# A helical minibinder against a FecR domain protein

The target was a FecR protein domain-containing protein from unclassified Acidobacteriota: MAVLFVGVMVQGALSQESTPANGLGIPPAATVMEGTPTVRVDSSEGVTTRRLLDPAEAAKSRLQVSVVDGQYYWTSRENQPLRLASAGDFTYLSSEPGRYIRFTRIKDRIAYVEHVDVALGSVTWWGELKIVTGAQP

The starting design was a 94-residue minibinder: MDELVLANAKELLKEVQRIIKYGPEEIQSPSVYDLMQILAKFYEKYKNSDDEQLKKIAKLFKDFIDKHKINPYQYKVSKKDLKKFEKELEEILN

Structure prediction before any mutation:
């Protein structure tokens, strides 16, 4: 069921200070999205582990997305192009099935998940997202 | 070699190929970190395997990790090194 959300166009909720293209809560002036992970879950060779990240690992594993002329790029992962979609209260940015970022607003914060399938395993990062607006280089 | 283990190793080649395709000439990113973590788990599971092919793969993975480790959370690889790794893994898998 969750895999199907990657390709679904969803009508979103309206924002008062911005007009999201799909109701996704991303300001039109967004230029960068930065995620600070706190938890990593990985699954490989039949084993799933969960660990809390110490500050050094978190700093080296930050999510970065750039927004250029309405196009999204996975800056922290080889600048791969991302397609935007939403389902319910979640916004998705995906490059292909099994490789995506999803997020939602919880009060005044944005919670995110970054997930990548690698071979027959997977890695999932959980954290908080900040959306930056303004001029971009 | 177990069919699922072989298939998993072959799927790792696809991840290496993706990094080569999209990455800069020198890559230091979460994609490389994630790859190295998976290679490390493979090594720990199969380093003492009775299967000689699995032991060769495990050693290749360990050598690749050790060669490129900067610190516990960062690795740096060139496209040249990734292409060499890809070929070495393909040779063992065939």
């Amino acid at each position: 069921m969750a895999v199907l959300f990657v390709g679904v166009m969803v009508q979103g909720a309206l924002s008062q200070e911005s007009t999201p293209a799909n109701g996704l809560g991303i300001p039109p002036a967004a230029t960068v999205m930065e995620g600070t992970p706190t938890v990593r879950v990985d699954s490989s060779e039949g084993v799933t582990t969960r660990r809390l990240l110490d500050p050094a690992e978190a700093a080296k594993s930050r999510l970065q997305v750039s927004v250029v002329d309405g196009q999204y790029y996975w800056t922290s992962r080889e600048n791969q192009p991302l397609r935007l979609a939403s389902a319910g209260d979640f916004t998705y940015l995906s490059s292909e099935p099994g490789r995506y970022i999803r997020f939602t607003r919880i009060k005044d914060r944005i919670a995110y998940v970054e997930h990548v399938d690698v071979a027959l395993g997977s890695v999932t990062w959980w954290g908080e997202l900040k959306i930056v607006t303004g001029a971009q280089p | 070699m177990d069919e699922l283990v072989l298939a998993n190793a072959k799927e790792l080649l696809k991840e290496v190929q993706r990094i080569i395709k999209y990455g800069p000439e020198e890559i230091q990113s979460p994609s490389v970190y994630d790859l190295m973590q998976i290679l490390a788990k493979f090594y720990e599971k199969y380093k003492n395997s009775d299967d000689e092919q699995l032991k060769k793969i495990a050693k290749l993975f360990k050598d690749f990790i050790d060669k490129h480790k900067i610190n516990p959370y960062q690795y740096k690889v060139s496209k040249k090194d990734l292409k060499k790794f890809e070929k070495e893994l393909e040779e063992i898998l065939n």

The site lay largely on target strands and loops, with charged residues such as Arg40, Glu45, Arg77 and Arg99 around the nonpolar Val118, Ala119, Leu120 and Val123. The binder covered it with helices 1 and 2 and nearby loops. All structures and effects on binding described here were computed, not measured. Each variant carried one or two swaps in the binder and was compared with the running best, whose sequence changed only when a variant ranked higher.

## Helix 2 and the Gln74 loop

The first variant combined Asp34Met and Lys45Leu. Asp34 had formed salt bridges with target Arg40 and Arg77 and rested on Val123, while Lys45 had paired with target Glu45. The variant ranked far lower, with no reliable binding pose. Both swaps removed a charge from beside its opposite, so either could have been responsible.

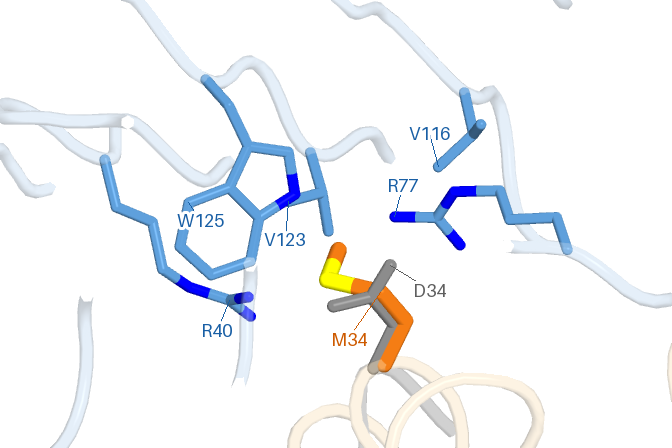
Asp34Met, laid onto the earlier design's pose near target Arg40, Arg77 and Val123, with the old side chain gray, the new one orange and target residues blue. These views use one predicted model apiece and draw its polar contacts as dashes; a bond that most other predictions lack is treated as absent in the text.

Lys45Glu came with Gln74Ile, changing the partner of target Glu45 and a loop residue that lay against target Lys60. Predicted affinity decreased sharply, and the complex could not be modelled with confidence. Repulsion between the glutamates was a plausible cause, though the loop swap was never tested separately.

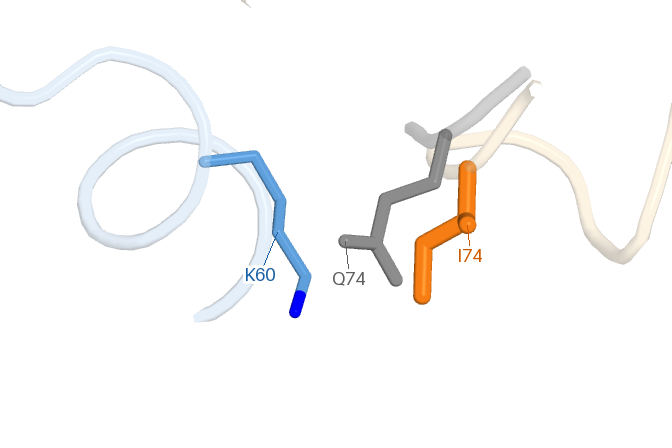
Gln74Ile beside target Lys60.

Tyr46His replaced a tyrosine that hydrogen-bonded to target Glu45. The modelled interface improved, and this became the running best. Histidine kept the bond, while binder Leu4, Ile38 and Phe42 gained contact with target Leu120, Ser44 and Glu45, respectively. The smaller ring may have let the helices settle closer.

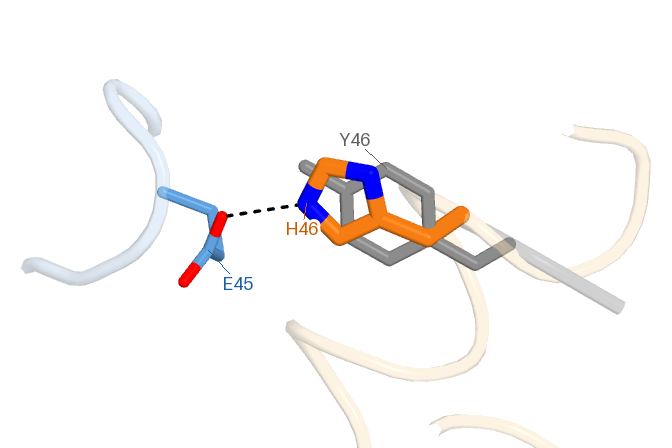
Tyr46His beside target Glu45.

## Along both helices, between target Glu45 and Arg77

Asn8Leu was paired with Pro30Glu. Asn8, on helix 1, had hydrogen-bonded to target Glu45 and the Leu120 backbone; Pro30, at the start of helix 2, had only grazed target Lys60, Ser61, Ser76 and Arg77. This variant ranked lower. Glu30 gained a backbone hydrogen bond with target Ser76, but Leu8 merely leaned on Glu45, so losses at position 8 may have outweighed any gain.

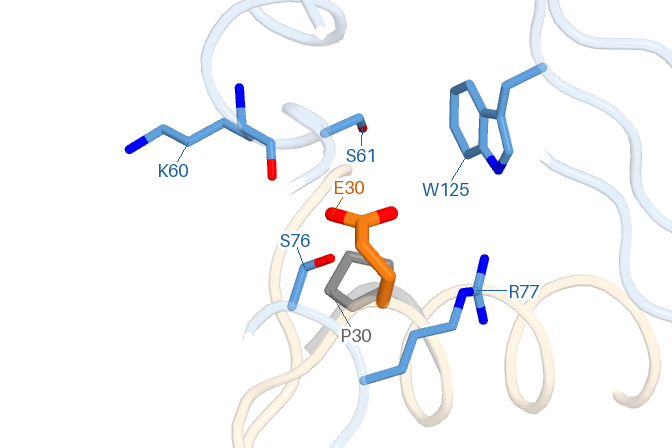
Pro30Glu among target Lys60, Ser61, Ser76 and Arg77.

Gly23Val and Asp34Asn altered a loop glycine that brushed target Glu78 and the aspartate bridging target Arg40 and Arg77. The modelled interface deteriorated severely. Val23 reached Glu78, and Asn34 hydrogen-bonded to Arg40, but the salt bridges were gone. Lost charge would fit both variants at position 34, although replacing a flexible glycine could also have strained the loop.

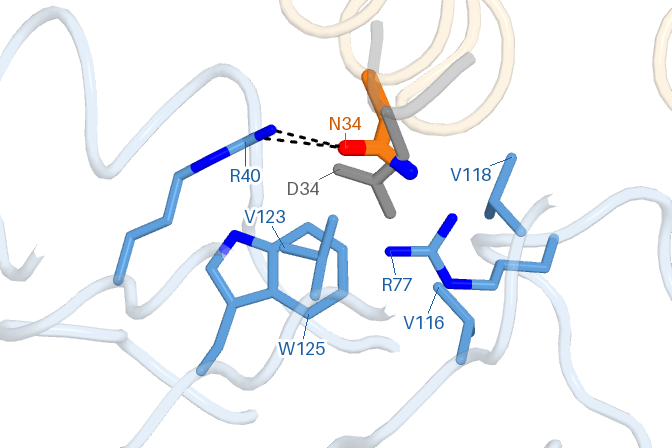
Asp34Asn near target Arg40, Arg77, Val123 and Trp125.

Asn8Ser changed only the amide that bonded to target Glu45 and the Leu120 backbone. Predicted affinity decreased. Serine still touched Leu120 but made neither hydrogen bond. Together with the leucine variant, this suggested that the position needed both polarity and reach.

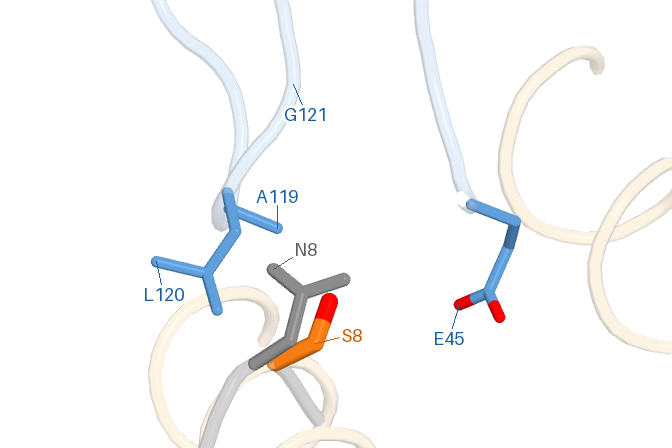
Asn8Ser near target Glu45 and Leu120.

Glu11Ile accompanied Lys41Met. Glu11 had rested on target Ala119, and Lys41 had made a salt bridge with target Asp42 and a hydrogen bond to Thr49. The pair ranked much lower. Ile11 kept the Ala119 contact, while Met41 lay across target Asp42, Ser43, Ser44 and Val47 without the polar links. Leaving Asp42 without its partner was probably costly, but the isoleucine may have contributed.

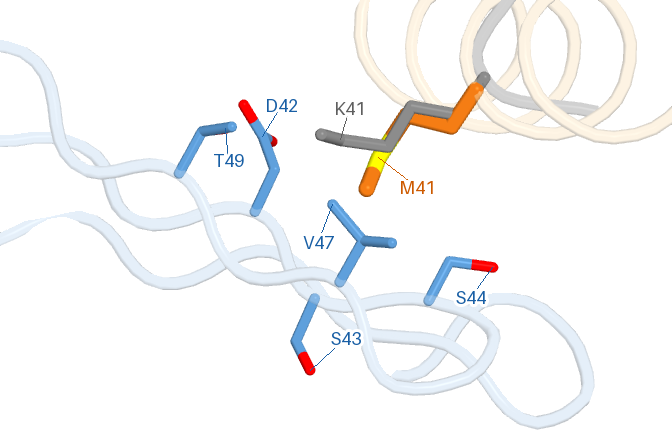
Lys41Met near target Asp42, Ser43, Ser44, Val47 and Thr49.

## Around target Val118 and the edges of the patch

Glu15Leu replaced a helix 1 residue that paired with target Arg99 and touched Val118. Predicted affinity decreased steeply, and no dependable pose emerged. Leucine might have suited the valine, but it could not balance the arginine, which also had binder Arg18 close by.

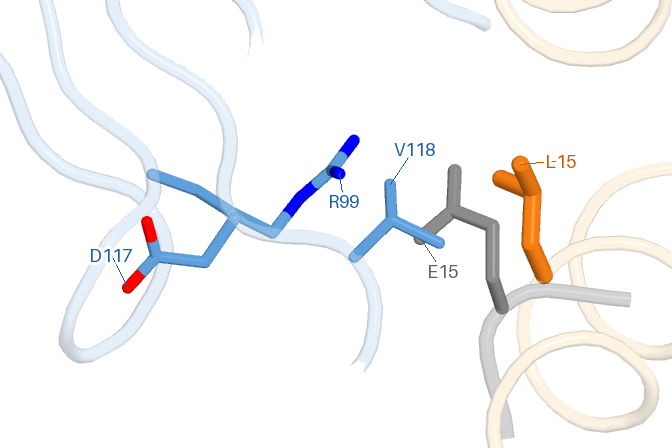
Glu15Leu near target Arg99, Asp117 and Val118.

Ile38His changed the helix 2 side chain seated against target Val118 and Ser44. The modelled interface deteriorated markedly. Histidine touched more of the target, including Gly121, Ser122 and Val123, and hydrogen-bonded to Asp42, but binder Lys41 lost its salt bridge to that aspartate. The polar ring seemed to fit the valines poorly while competing for its neighbour's partner.

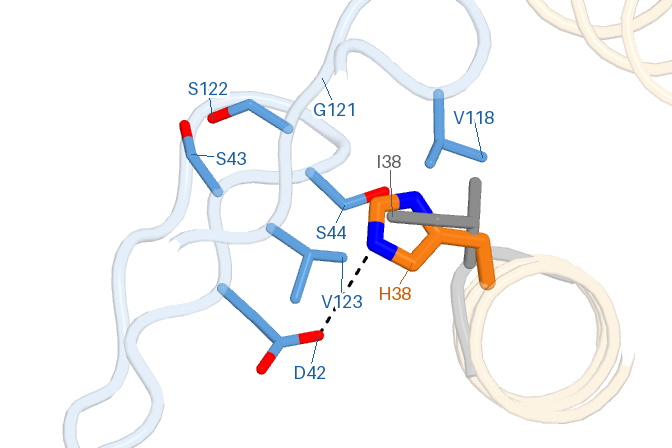
Ile38His among target Asp42, Ser44, Val118 and Val123.

In Phe42Lys, the outgoing ring had lain against target Glu45. The variant ranked far lower. Lysine did form a salt bridge with Glu45, yet binder Asn8 lost its hydrogen bonds to the target. Phenylalanine may have been supporting the arrangement of the helices, a role an extra charge pair could not fill.

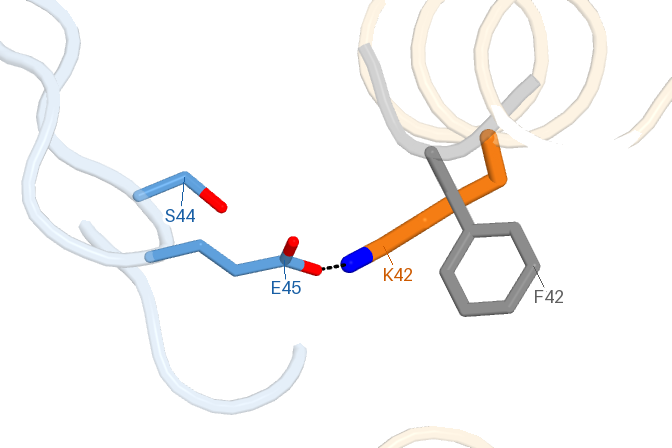
Phe42Lys beside target Ser44 and Glu45.

Glu11Ala trimmed the side chain resting on target Ala119. Predicted affinity was essentially unchanged, so the running best kept glutamate. Alanine preserved the contact, implying that the carboxylate added little in this setting.

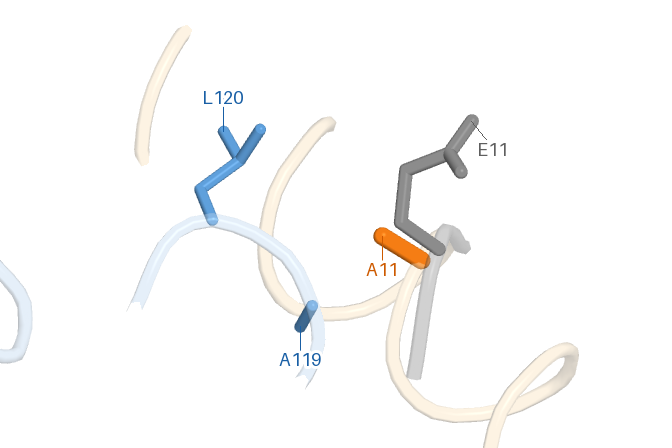
Glu11Ala beside target Ala119 and Leu120.

Arg18His replaced an arginine that paired with target Glu96 while lying near the like-charged Arg99. The modelled interface deteriorated substantially. Histidine hydrogen-bonded to target Gln80 and Glu96, but the salt bridge disappeared. That pairing was apparently worth more than any relief from repulsion.

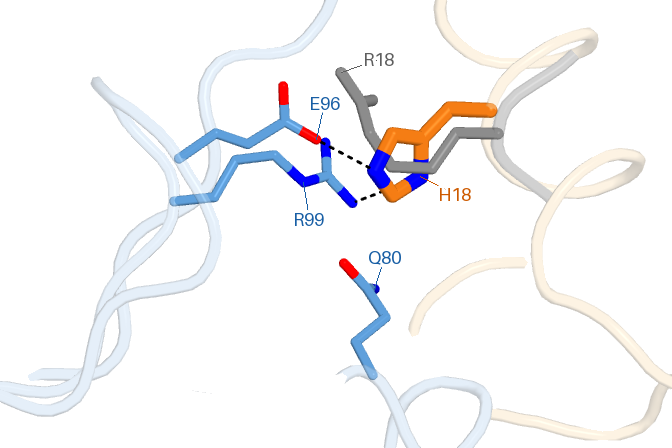
Arg18His near target Gln80, Glu96 and Arg99.

Lys45Arg exchanged one positive residue for another, where lysine had touched target Glu45 and bonded to its backbone. Predicted affinity increased, and the swap joined His46 in the running best. Arginine hydrogen-bonded to the side chain and backbone of target Ser44 and lay against Glu45 and Val47. Its broad guanidinium group probably suited this turn better. Nearby, binder Glu11 gained contact with target Leu120, while Asn8 gave up its bond to Glu45.

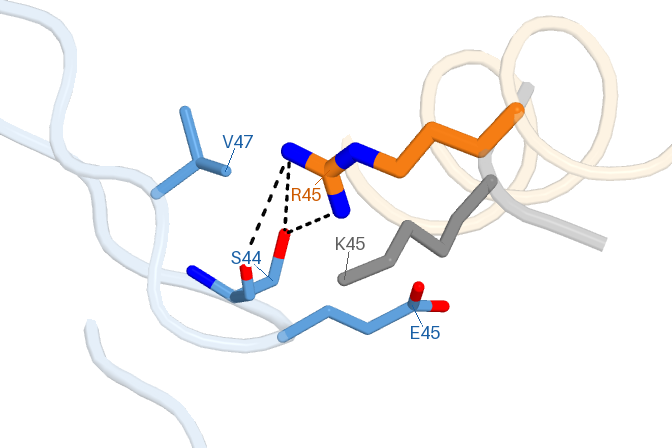
Lys45Arg near target Ser44, Glu45 and Val47.

## The flanks at target Trp125, Leu120 and Glu78

Tyr33Leu replaced a ring that lay on target Trp125 and Glu57 and hydrogen-bonded to the latter. It ranked lower. Leucine scarcely reached target Ser61 and Trp125, apparently too short to fill the space and lacking a hydroxyl for the glutamate.

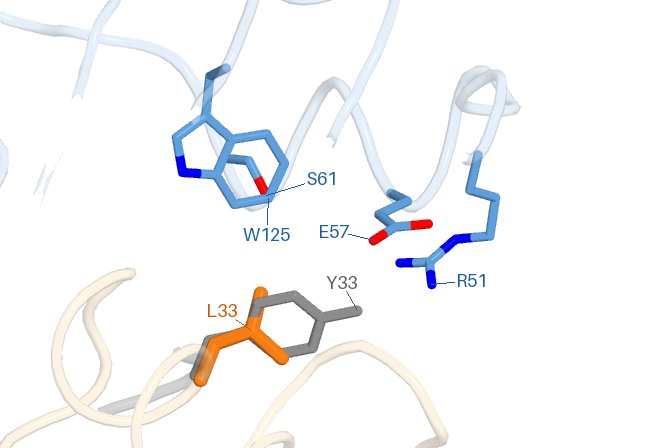
Tyr33Leu near target Glu57, Ser61 and Trp125.

Glu11Val revisited a residue that by now touched both target Ala119 and Leu120. The modelled interface deteriorated. Valine retained only the Ala119 contact. Since alanine had been tolerated in an earlier background, shortening alone was an incomplete explanation; valine's branching, like isoleucine's, may have sat poorly at this point in the helix.

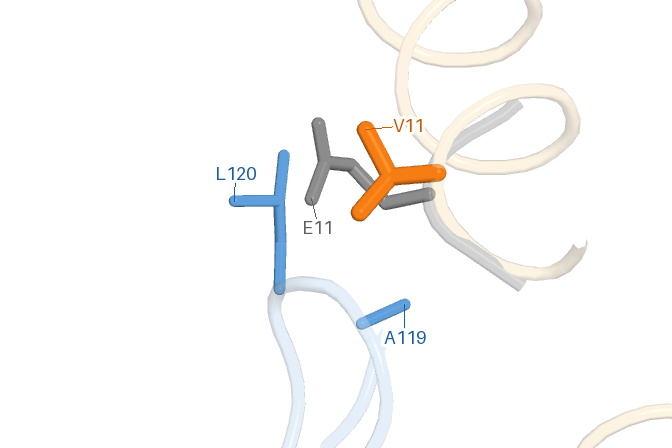
Glu11Val beside target Ala119 and Leu120.

Tyr22Thr removed a ring that rested on target Glu78 and Gln80. The variant ranked about level with the running best and was not kept. Threonine hardly met Gln80, but binder Pro24 came against Glu78, perhaps making up for the loss.

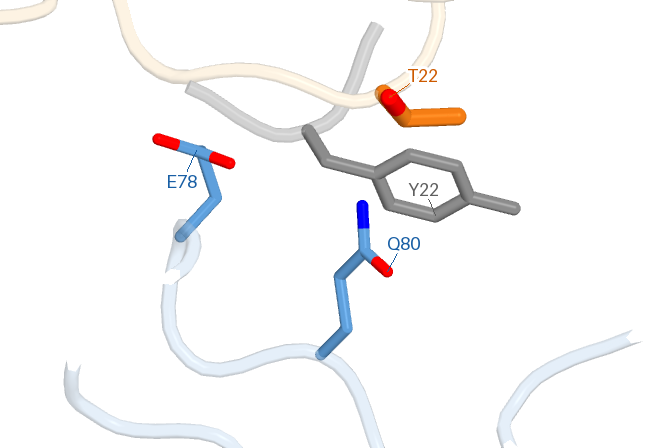
Tyr22Thr beside target Glu78 and Gln80.

Ser29Glu changed a loop serine that hydrogen-bonded to target Glu78. Predicted affinity decreased greatly. The glutamate lost that bond and only skimmed target Lys60, while binder Tyr22 also left Glu78. Putting an acid where a donor had faced another acid was the likely problem.

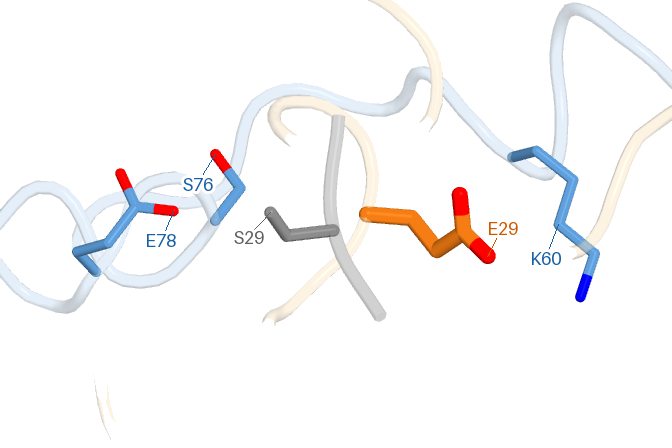
Ser29Glu near target Lys60, Ser76 and Glu78.

## Around target Ser76 and the outer contacts

Ala7Val came with Pro30Asn. Ala7 had been at the fringe of target Leu120, and Pro30 now rested on target Ser76. The modelled interface improved, and both swaps entered the running best. Val7 remained peripheral, whereas Asn30 nestled against target Ser61, Ser76 and Arg77, hydrogen-bonded to the Arg62 backbone, and bonded backbone to backbone with Ser76. Replacing proline freed a backbone NH, making position 30 the likelier contributor. However, neither swap was isolated, and Glu30 had made the same Ser76 bond in a lower-ranked pair.

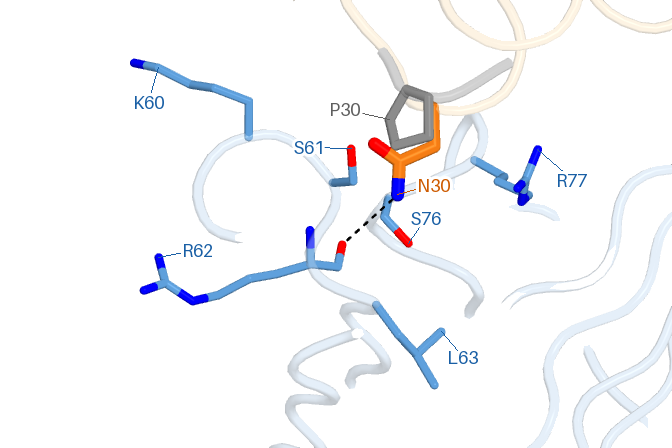
Pro30Asn among target Ser61, Arg62, Ser76 and Arg77.

Ser31Tyr was combined with Tyr73Asp. Ser31 had hydrogen-bonded to target Glu78; Tyr73 had bonded to target Asp54 and lain along Ala56, Glu57 and Lys60. The variant ranked far lower, and its placement on the target was uncertain. Crowding by the new ring or repulsion between Asp73 and the target's acids could each have explained it.

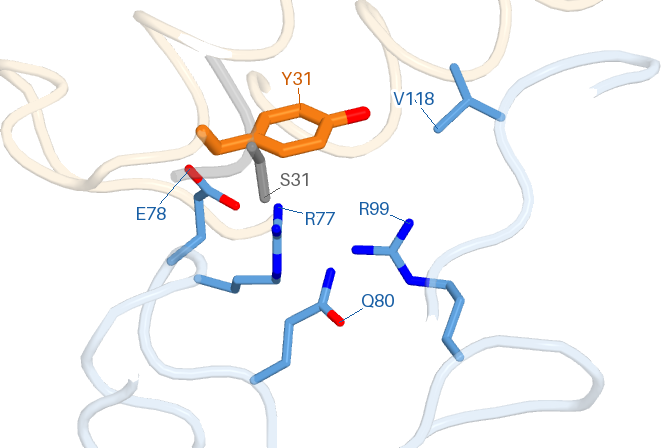
Ser31Tyr near target Arg77, Glu78, Gln80, Arg99 and Val118.

## What this target wants from a binder

The best design carried Ala7Val, Pro30Asn, Lys45Arg and Tyr46His, and ranked far higher than the start, with a confidently predicted interface: MDELVLVNAKELLKEVQRIIKYGPEEIQSNSVYDLMQILAKFYERHKNSDDEQLKKIAKLFKDFIDKHKINPYQYKVSKKDLKKFEKELEEILN

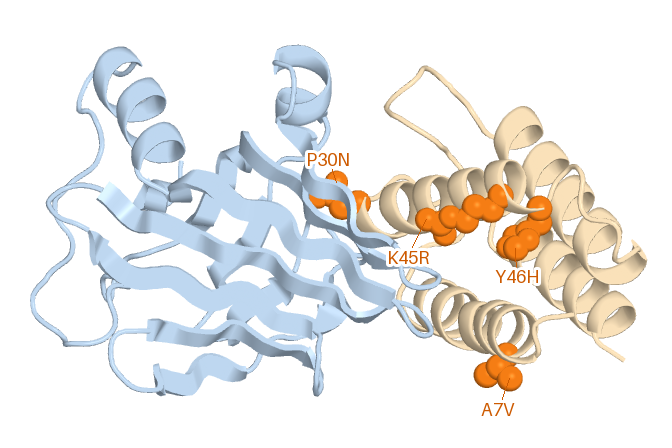
The final complex, with the target pale blue, the binder pale orange and side chains that differ from the start as orange spheres.

The predictions favored matched charges around a small nonpolar centre. Binder Glu15 and Arg18 faced target Arg99 and Glu96, and swapping either alone was very costly. Binder Asp34, against target Arg40 and Arg77, and Lys41, against target Asp42, appeared similarly important, though they were changed only in paired swaps. Between these charges, the models preferred an aliphatic Ile38 on target Val118 to a polar ring.

At the target's Ser44–Glu45 turn, they favored arginine at binder position 45, histidine at 46 and phenylalanine at 42, with Asn8 reaching the target's Leu120 backbone. At the other end, they favored a small hydrogen-bond donor at 29 for target Glu78, a polar aromatic at 33 for target Glu57 and Trp125, and probably asparagine at 30 for the exposed target backbone. Keeping binder Ser31 and Tyr73 looked prudent. Position 22 tolerated threonine, and position 11 tolerated alanine but not valine.

The predictions argued against trading charge pairs for hydrophobic side chains, placing acids beside the target's acids, and accepting new contacts that displaced a neighbour's polar bonds.